Editing a nanobody against a protein annotated as a nitrilase

The target is a protein, or possibly one domain of a protein, annotated as a nitrilase/cyanide hydratase and apolipoprotein N-acyltransferase. Its binding site combines two helices, neighboring loops and a short stretch of strand. Every structure and binding effect described here is predicted, and none is measured.

Target sequence: MKSDLSERGETFREFWTERHLATLTTVRPDGTPHVVAVGVTVDFATGIARVITFRSSKKARMIKEAGEKGIPVAACQIDGPRWSTLEGRAVLREDPESVRDAENRYAARYRQPKPNPERVVIEITVTRVLGNA

Starting nanobody sequence: QVKLEESGGGSVQAGGSLRLSCAASGHTSNILAMGWFRQVPGKEREGVARIVTDSGGTWYADSVRDRFTISQDNAKNTVYLQMNSLKLEDTAIYYCTLELELNGNPFAYRKVWGQGTQVTVSS

Here is the predicted structure of the unmutated complex.
Amino acid sequence: MKSDLSERGETFREFWTERHLATLTTVRPDGTPHVVAVGVTVDFATGIARVITFRSSKKARMIKEAGEKGIPVAACQIDGPRWSTLEGRAVLREDPESVRDAENRYAARYRQPKPNPERVVIEITVTRVLGNA
Amino acid sequence: QVKLEESGGGSVQAGGSLRLSCAASGHTSNILAMGWFRQVPGKEREGVARIVTDSGGTWYADSVRDRFTISQDNAKNTVYLQMNSLKLEDTAIYYCTLELELNGNPFAYRKVWGQGTQVTVSS
């Protein structure tokens, strides 16, 4: 299940392309929240959001353990009165092709990431969008 | 302190081309990205194009995609906007922008604006 992000307006696409701080929220197995700062890139045509991280990170380990079923997540950006949240399900991708693609997308939005053989990708299938942007 | 100077604006007939330039001077060691916004009087500024300085990654507004090209000369701290196939609706004041990294934090940045240059497209 995914949201059709390709039909949202230019303001939405601009907000998710400008350089902005985002949070990624997950729920731990014990029900407590886990919230950390991340860079996010959005593929509007496919409705996939991507977060690069390290294999050893808490968020990566939690998502890997959930396997192909994934876990629910939310990614939120705020800039003054503007805000947008992408809700969806996250799976972990470790294959070199997925990692390279995500690194290239990150570089286009933020900056060239340093090489890191431990890098992995959180892929979020976006199912709901909230916010006024 | 950093200053932006735009040039290349002017009048052109629909279907024509213009090339905007923007040079950054002063303290420029922390530039993350440069770009262009435009403003039609009575409306809010809208993003036009943006380039990430170290990767060369670009973004374009849908209304200009495939007609405008952003490029950079990092040795001169200069960004260019090549505007082709210009339309009446491209008439606006074009503002150069840059994003400066604050205190070594890539998620903390300040946006600097140029004074703007007028682009007028006539039929």

One target helix carries Glu10, Arg13, Glu14 and Thr17, followed by a loop with Glu18, Arg19 and Leu21. The other runs through Ala107 to Tyr110 and leads into Arg111 and Gln112, while the strand supplies Ala37 and Val38. Numbering is sequential along each chain, with no antibody scheme. All edits are in the binder, and each mutant is made from the best design so far, initially the starting nanobody.

Binding is examined for R50Y+S55I, and the prediction is a loss relative to the starting design. In CDR2, Arg50 and Ser55 hydrogen bond to the backbone of target Arg109 and Ala107, respectively. The mutant has no reliable pose. Isoleucine cannot replace a serine hydroxyl, but either edit could be responsible.

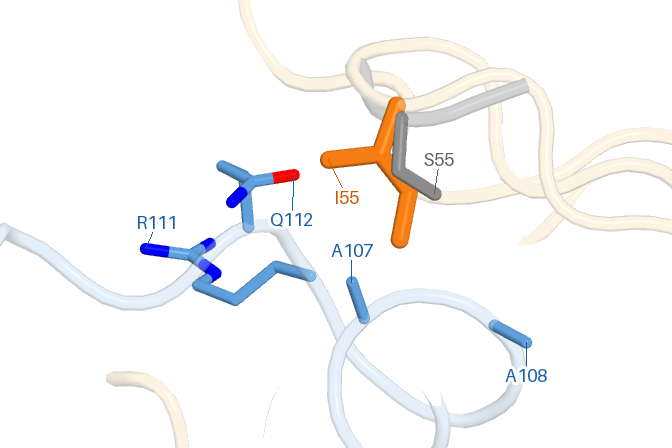
S55I overlaid on the earlier pose near target Ala107 and Ala108, with the old side chain gray, the new one orange and target residues blue. Dashes in these pictures mark polar contacts in a single prediction; the description keeps to bonds found in a majority of the models.

With E99N+F107W, the result is a looser predicted binder. In CDR3, Glu99 grazes target Arg19 and Phe107 rests on target Leu21. The edits remove a charge and enlarge a ring, and with no dependable pose their effects cannot be separated.

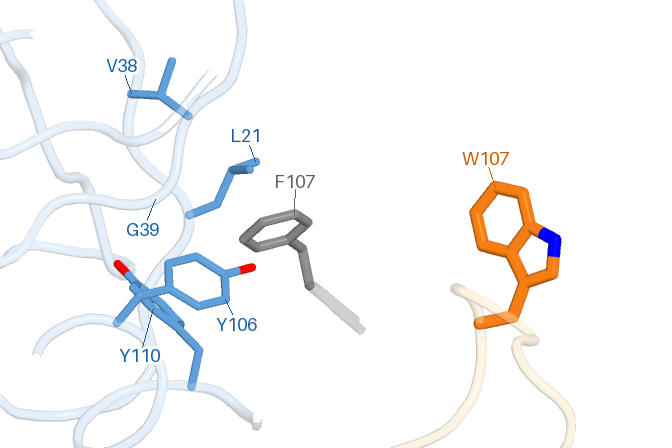
F107W overlaid on the earlier pose near target Leu21, Val38 and Tyr110.

L32D+D54L is predicted to be unfavorable for binding. Leu32 in CDR1 lies against target Arg19, while Asp54 in CDR2 meets target Arg111 and Gln112 and hydrogen bonds to the latter's backbone. The mutant's placement is uncertain. An acid probably suits that basic loop better than leucine does, though the accompanying edit may also matter.

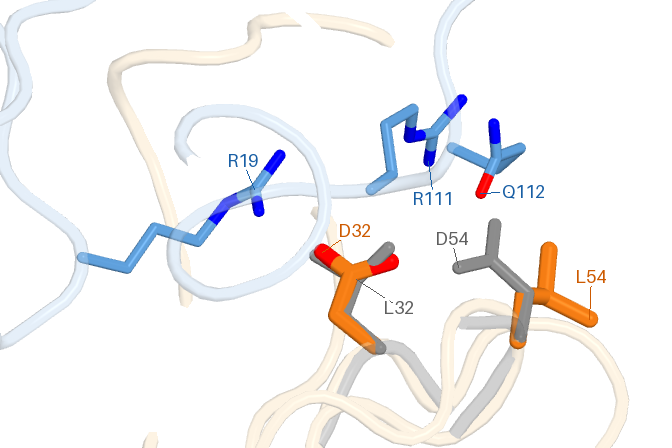
L32D+D54L overlaid on the earlier pose near target Arg19, Arg111 and Gln112.

With E99D+Y109N, modelled binding drops. Both CDR3 side chains are shortened near target Arg19, which Glu99 brushes and whose backbone hydrogen bonds to Tyr109. No trustworthy pose emerges, so lost reach is only a possible explanation.

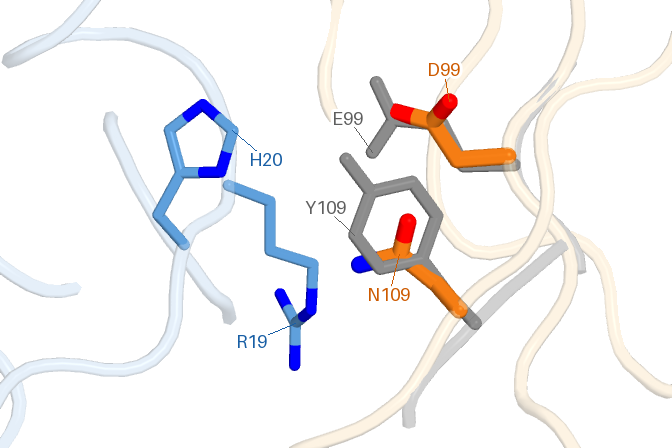
E99D+Y109N overlaid on the earlier pose near target Arg19 and His20.

The S55A mutant looks like a worse binder in the model. It lacks a well-defined pose, although only a hydroxyl has been removed. This suggests that the hydrogen bond from Ser55 to the backbone of target Ala107 helps locate CDR2.

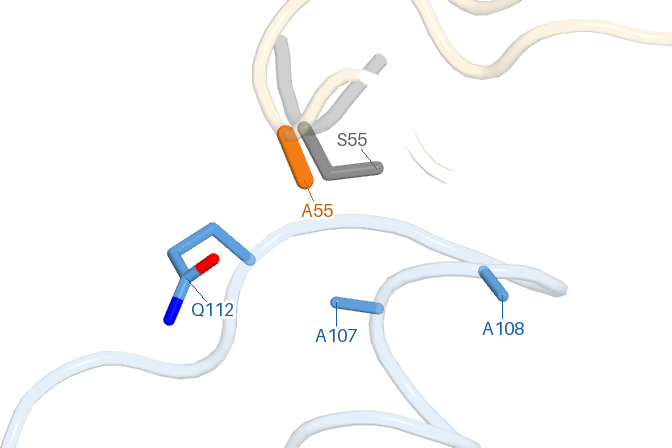
S55A near target Ala107, Ala108 and Gln112.

For L32V+Y109F, the predicted result is a gain over the best design so far. Val32 gives up leucine's contact with target Arg19 and just reaches target Arg111. Phe109 lies against Arg19 instead of hydrogen bonding to its backbone. The binder's Glu101 adds a salt bridge to Arg19, and its Phe107 reaches target Ala37. Both edits are carried forward, their separate contributions unresolved here.

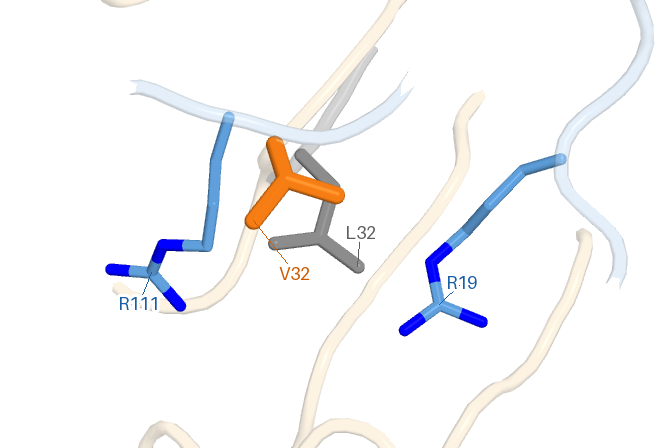
L32V near target Arg19 and Arg111.

Evaluating W59F gives a tighter predicted binder, and the edit is kept. This CDR2 position sits against target Glu14 and Thr17 with either ring. The smaller one may fit the helix surface more comfortably, but the contacts alone do not explain the gain.

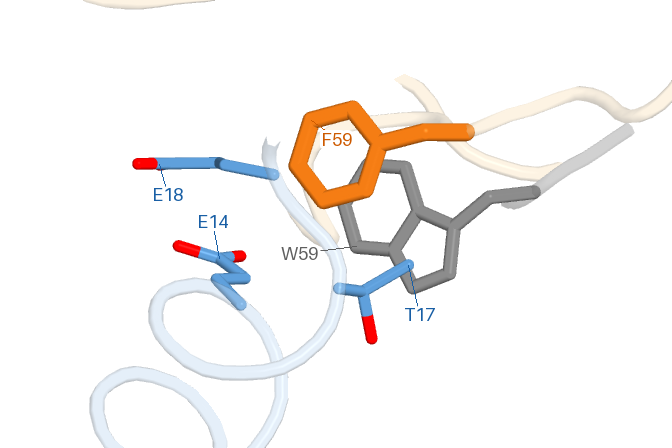
W59F near target Glu14, Thr17 and Glu18.

V32I+F107S is predicted to be strongly unfavorable. Ile32 presses on target Arg19, whereas valine only skirts Tyr110 and Arg111. Ser107 retains a trace of phenylalanine's contact with target Leu21 and loses Ala37. The pose shifts, bringing the binder's Phe37 and Glu46 onto target Glu14 and Glu10, while Asp54 stops packing against Gln112. The new contacts apparently do not compensate.

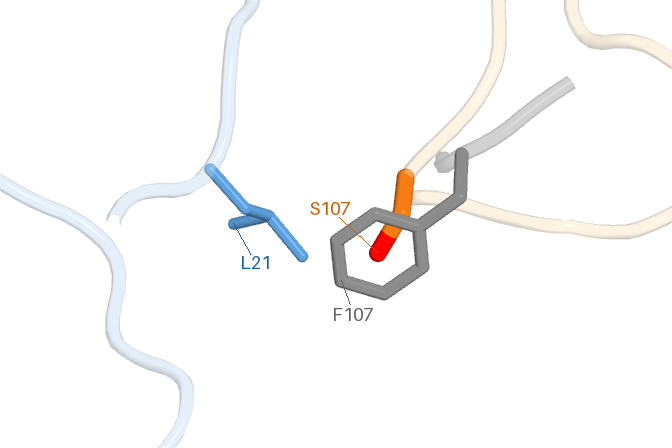
F107S near target Leu21, with the old binder overlaid on the new pose.

With F107G, binding drops sharply in the model, and no reliable pose remains. Glycine leaves nothing to cover target Leu21 and Ala37, and it also makes CDR3 more flexible. This single edit points to Phe107 as a hydrophobic anchor.

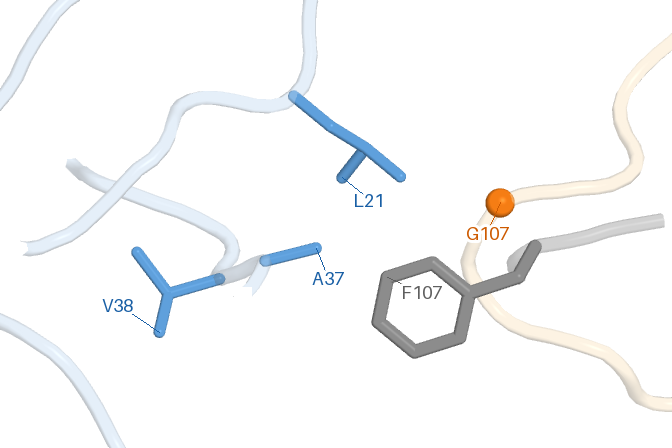
F107G overlaid on the earlier pose near target Leu21, Ala37 and Val38.

The V32L+D54K mutant looks like a far worse binder in the prediction, and cannot be placed with confidence. Position 32 regains its bulk, while lysine replaces the acid that meets target Arg111 and Gln112. Repulsion from Arg111 is plausible, but this pair does not isolate it.

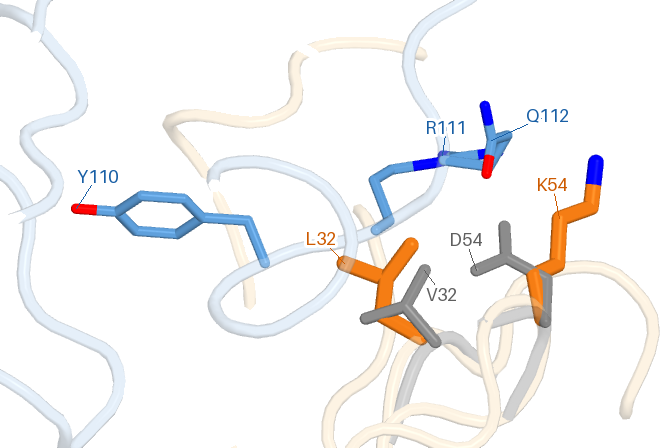
V32L+D54K overlaid on the earlier pose near target Tyr110, Arg111 and Gln112.

Binding is examined for G57N+P106A, and the computed result is a large loss. Gly57 in CDR2 lies at the edge of target Ala108, and the backbone of Pro106 in CDR3 hydrogen bonds to target Arg19. The mutant's pose is unresolved. Glycine and proline both influence loop shape, so either loop may be disturbed.

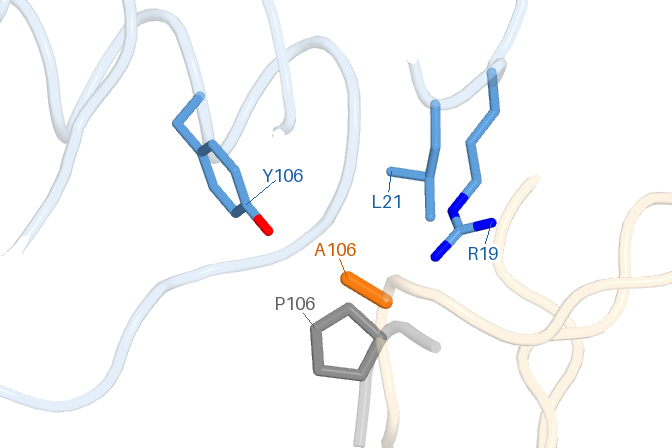
P106A near target Arg19, Leu21 and Tyr106.

E101W+F107S yields a looser predicted binder. Glu101 in CDR3 forms salt bridges with target Arg19 and Arg111, whereas Trp101 lies against Arg19 and hydrogen bonds to its backbone. Ser107 makes no lasting contact. The binder shifts, and Asp54 loses its hold on target Gln112. Losing both the charge pairs and the hydrophobic anchor probably outweighs what tryptophan adds.

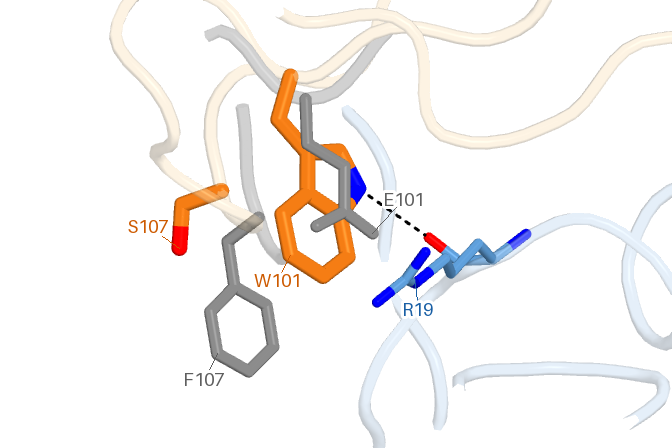
E101W+F107S near target Arg19, with the old binder overlaid on the new pose.

E99D+G104W is unfavorable for predicted binding. Asp99, like the glutamate, hardly reaches target Arg19. Elsewhere in CDR3, Trp104 spreads over target Arg111 and Lys114, where glycine only grazes Arg111. The contacts do not account for the loss, and show that a larger interface need not be a better one.

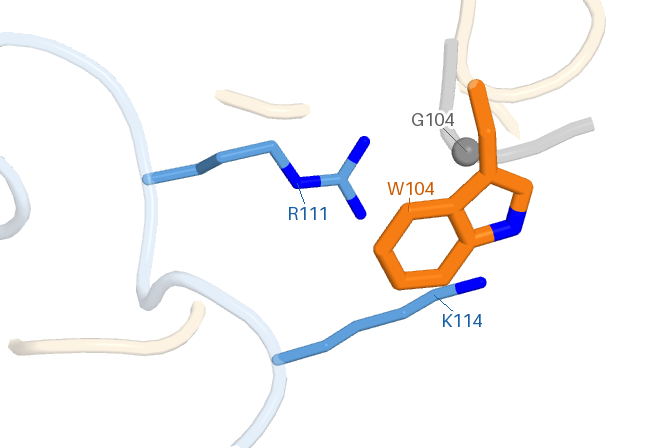
G104W near target Arg111 and Lys114.

With S55Y, modelled binding falls. Tyrosine lies along target Asn104, Ala107 and Ala108, but serine's hydrogen bond to the Ala107 backbone disappears. Taken with the alanine mutant, this suggests that the position needs a hydroxyl held close to the binder's main chain.

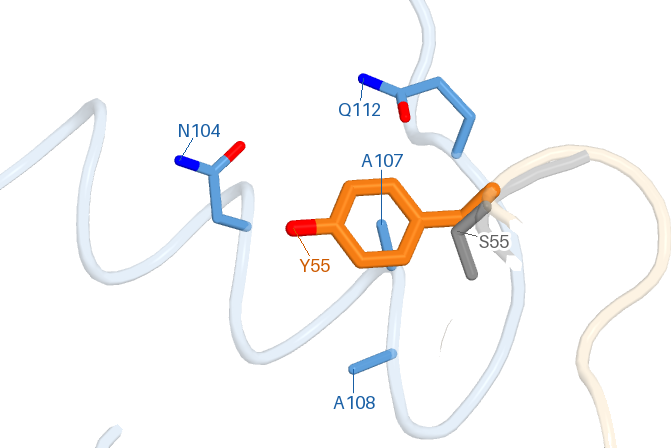
S55Y near target Asn104, Ala107 and Ala108.

The V32L mutant looks like a much worse binder in the model. Leucine returns to target Arg19, which gains a salt bridge with the binder's Glu99 but loses its bonds to Glu101 and Pro106. Phe107 also leaves target Ala37. This reversal isolates the value of valine, which probably leaves room for CDR3 to settle around Arg19.

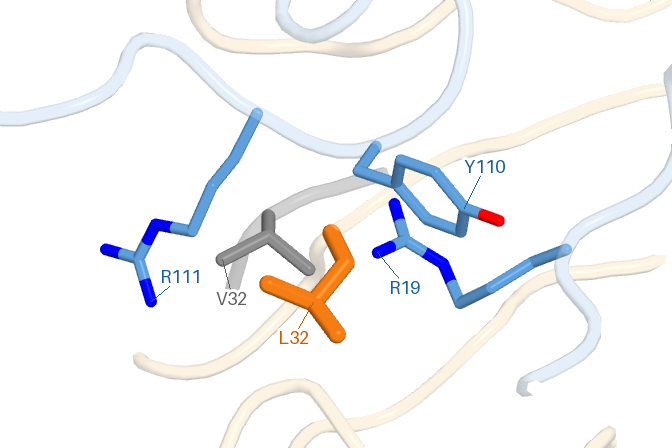
V32L near target Arg19, Tyr110 and Arg111.

For R50Q+F109Y, the prediction is a gain over the best design so far. Gln50 gives up arginine's hydrogen bond to the target Arg109 backbone and rests on Arg19. The restored Tyr109 hydrogen bonds to Arg19 and lies against both it and target Leu21. Arg19 now pairs with the binder's Glu99 instead of Glu101 and loses its bond to Pro106, while Phe107 extends to target Val38. Removing a positive charge near Arg19 may help, as may the added hydroxyl. Both edits are kept.

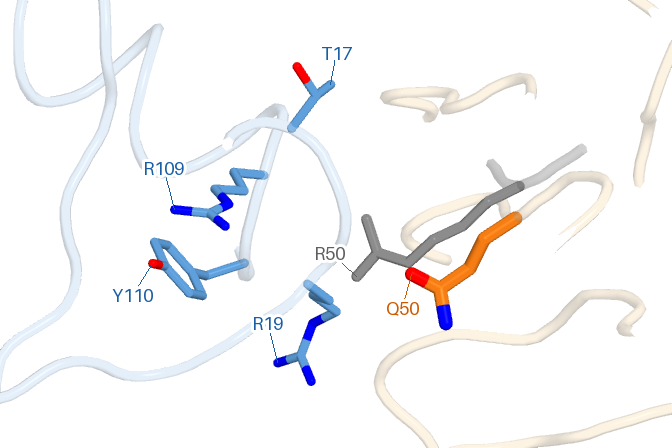
R50Q near target Thr17, Arg19, Arg109 and Tyr110.

Evaluating V52R+F59W gives a far looser predicted binder. In CDR2, Val52 sits against target Tyr110, and Phe59 covers target Glu14, Thr17 and Glu18. The mutant has no dependable pose. Tryptophan has already proved the less favored ring, and Arg52 would bring bulk and positive charge to an arginine-rich surface.

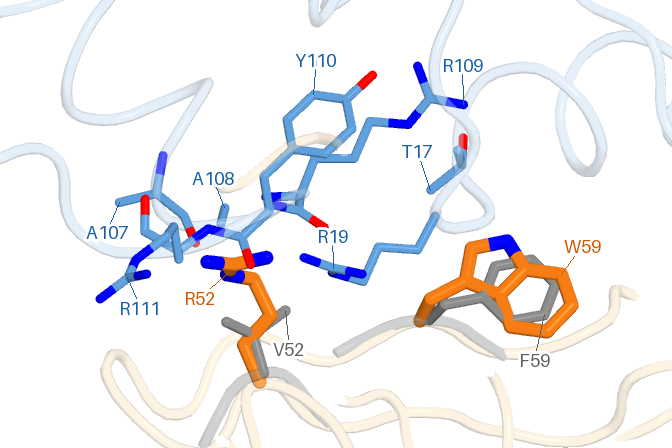
V52R+F59W overlaid on the earlier pose near target Thr17, Arg19 and Tyr110.

V52F+G57L is predicted to be highly unfavorable. Both edits enlarge small CDR2 residues, Val52 against target Tyr110 and Gly57 beside target Ala108. Crowding against this helix is a reasonable inference, but with no reliable pose neither edit can be singled out.

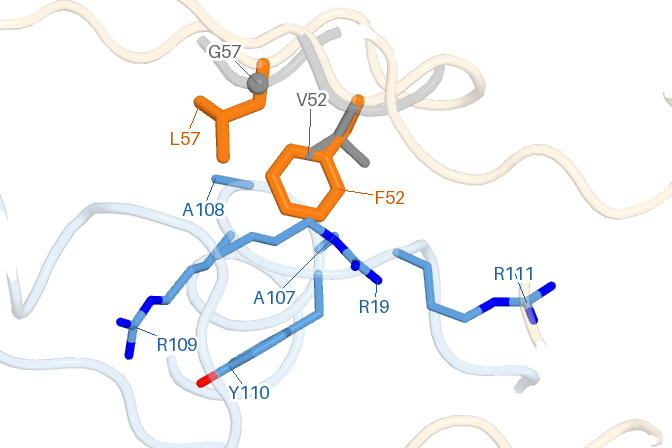
V52F+G57L overlaid on the earlier pose near target Ala108, Arg109 and Tyr110.

The best design overall carries L32V+R50Q+W59F, with position 109 back at its original tyrosine. It is predicted to bind far better than the start, and its interface is modelled with confidence.

Final nanobody sequence: QVKLEESGGGSVQAGGSLRLSCAASGHTSNIVAMGWFRQVPGKEREGVAQIVTDSGGTFYADSVRDRFTISQDNAKNTVYLQMNSLKLEDTAIYYCTLELELNGNPFAYRKVWGQGTQVTVSS

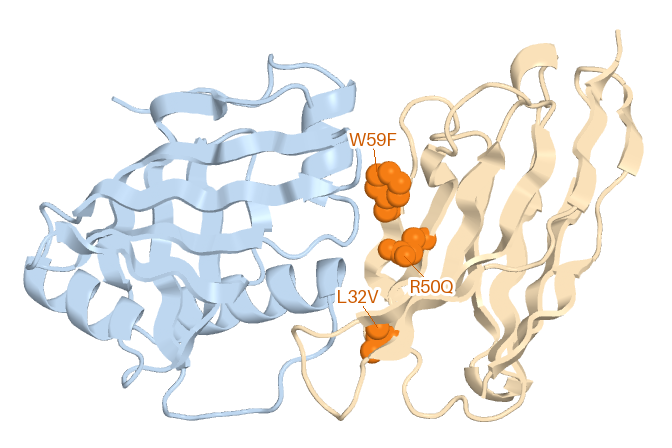
The final complex, with the target pale blue, the binder pale orange and side chains that differ from the start as orange spheres.

The predictions favor a binder that surrounds target Arg19 with neutral Gln50, aromatic Tyr109 and acidic Glu99, while a small valine at position 32 leaves it room. They favor acids at positions 54 and 101 beside target Arg111, and a short hydroxyl side chain at 55 for the Ala107 backbone. Phenylalanine suits position 107, over target Leu21, Ala37 and Val38, and position 59, over Glu14, Thr17 and Glu18. Framework Asp62 forms a salt bridge with target Arg13, although it also lies near the like charges of Glu10 and Glu14 and is never varied.

Single edits argue against leucine at 32, tryptophan at 59, alanine or tyrosine at 55, and glycine at 107. With less certainty, paired edits argue against replacing the acids at 54, 99 and 101, enlarging Val52, Gly57 or Gly104, or removing Pro106. Overall, the predictions favor well-placed charges and hydrogen bonds, with a compact CDR2 against the target's helices, over added bulk.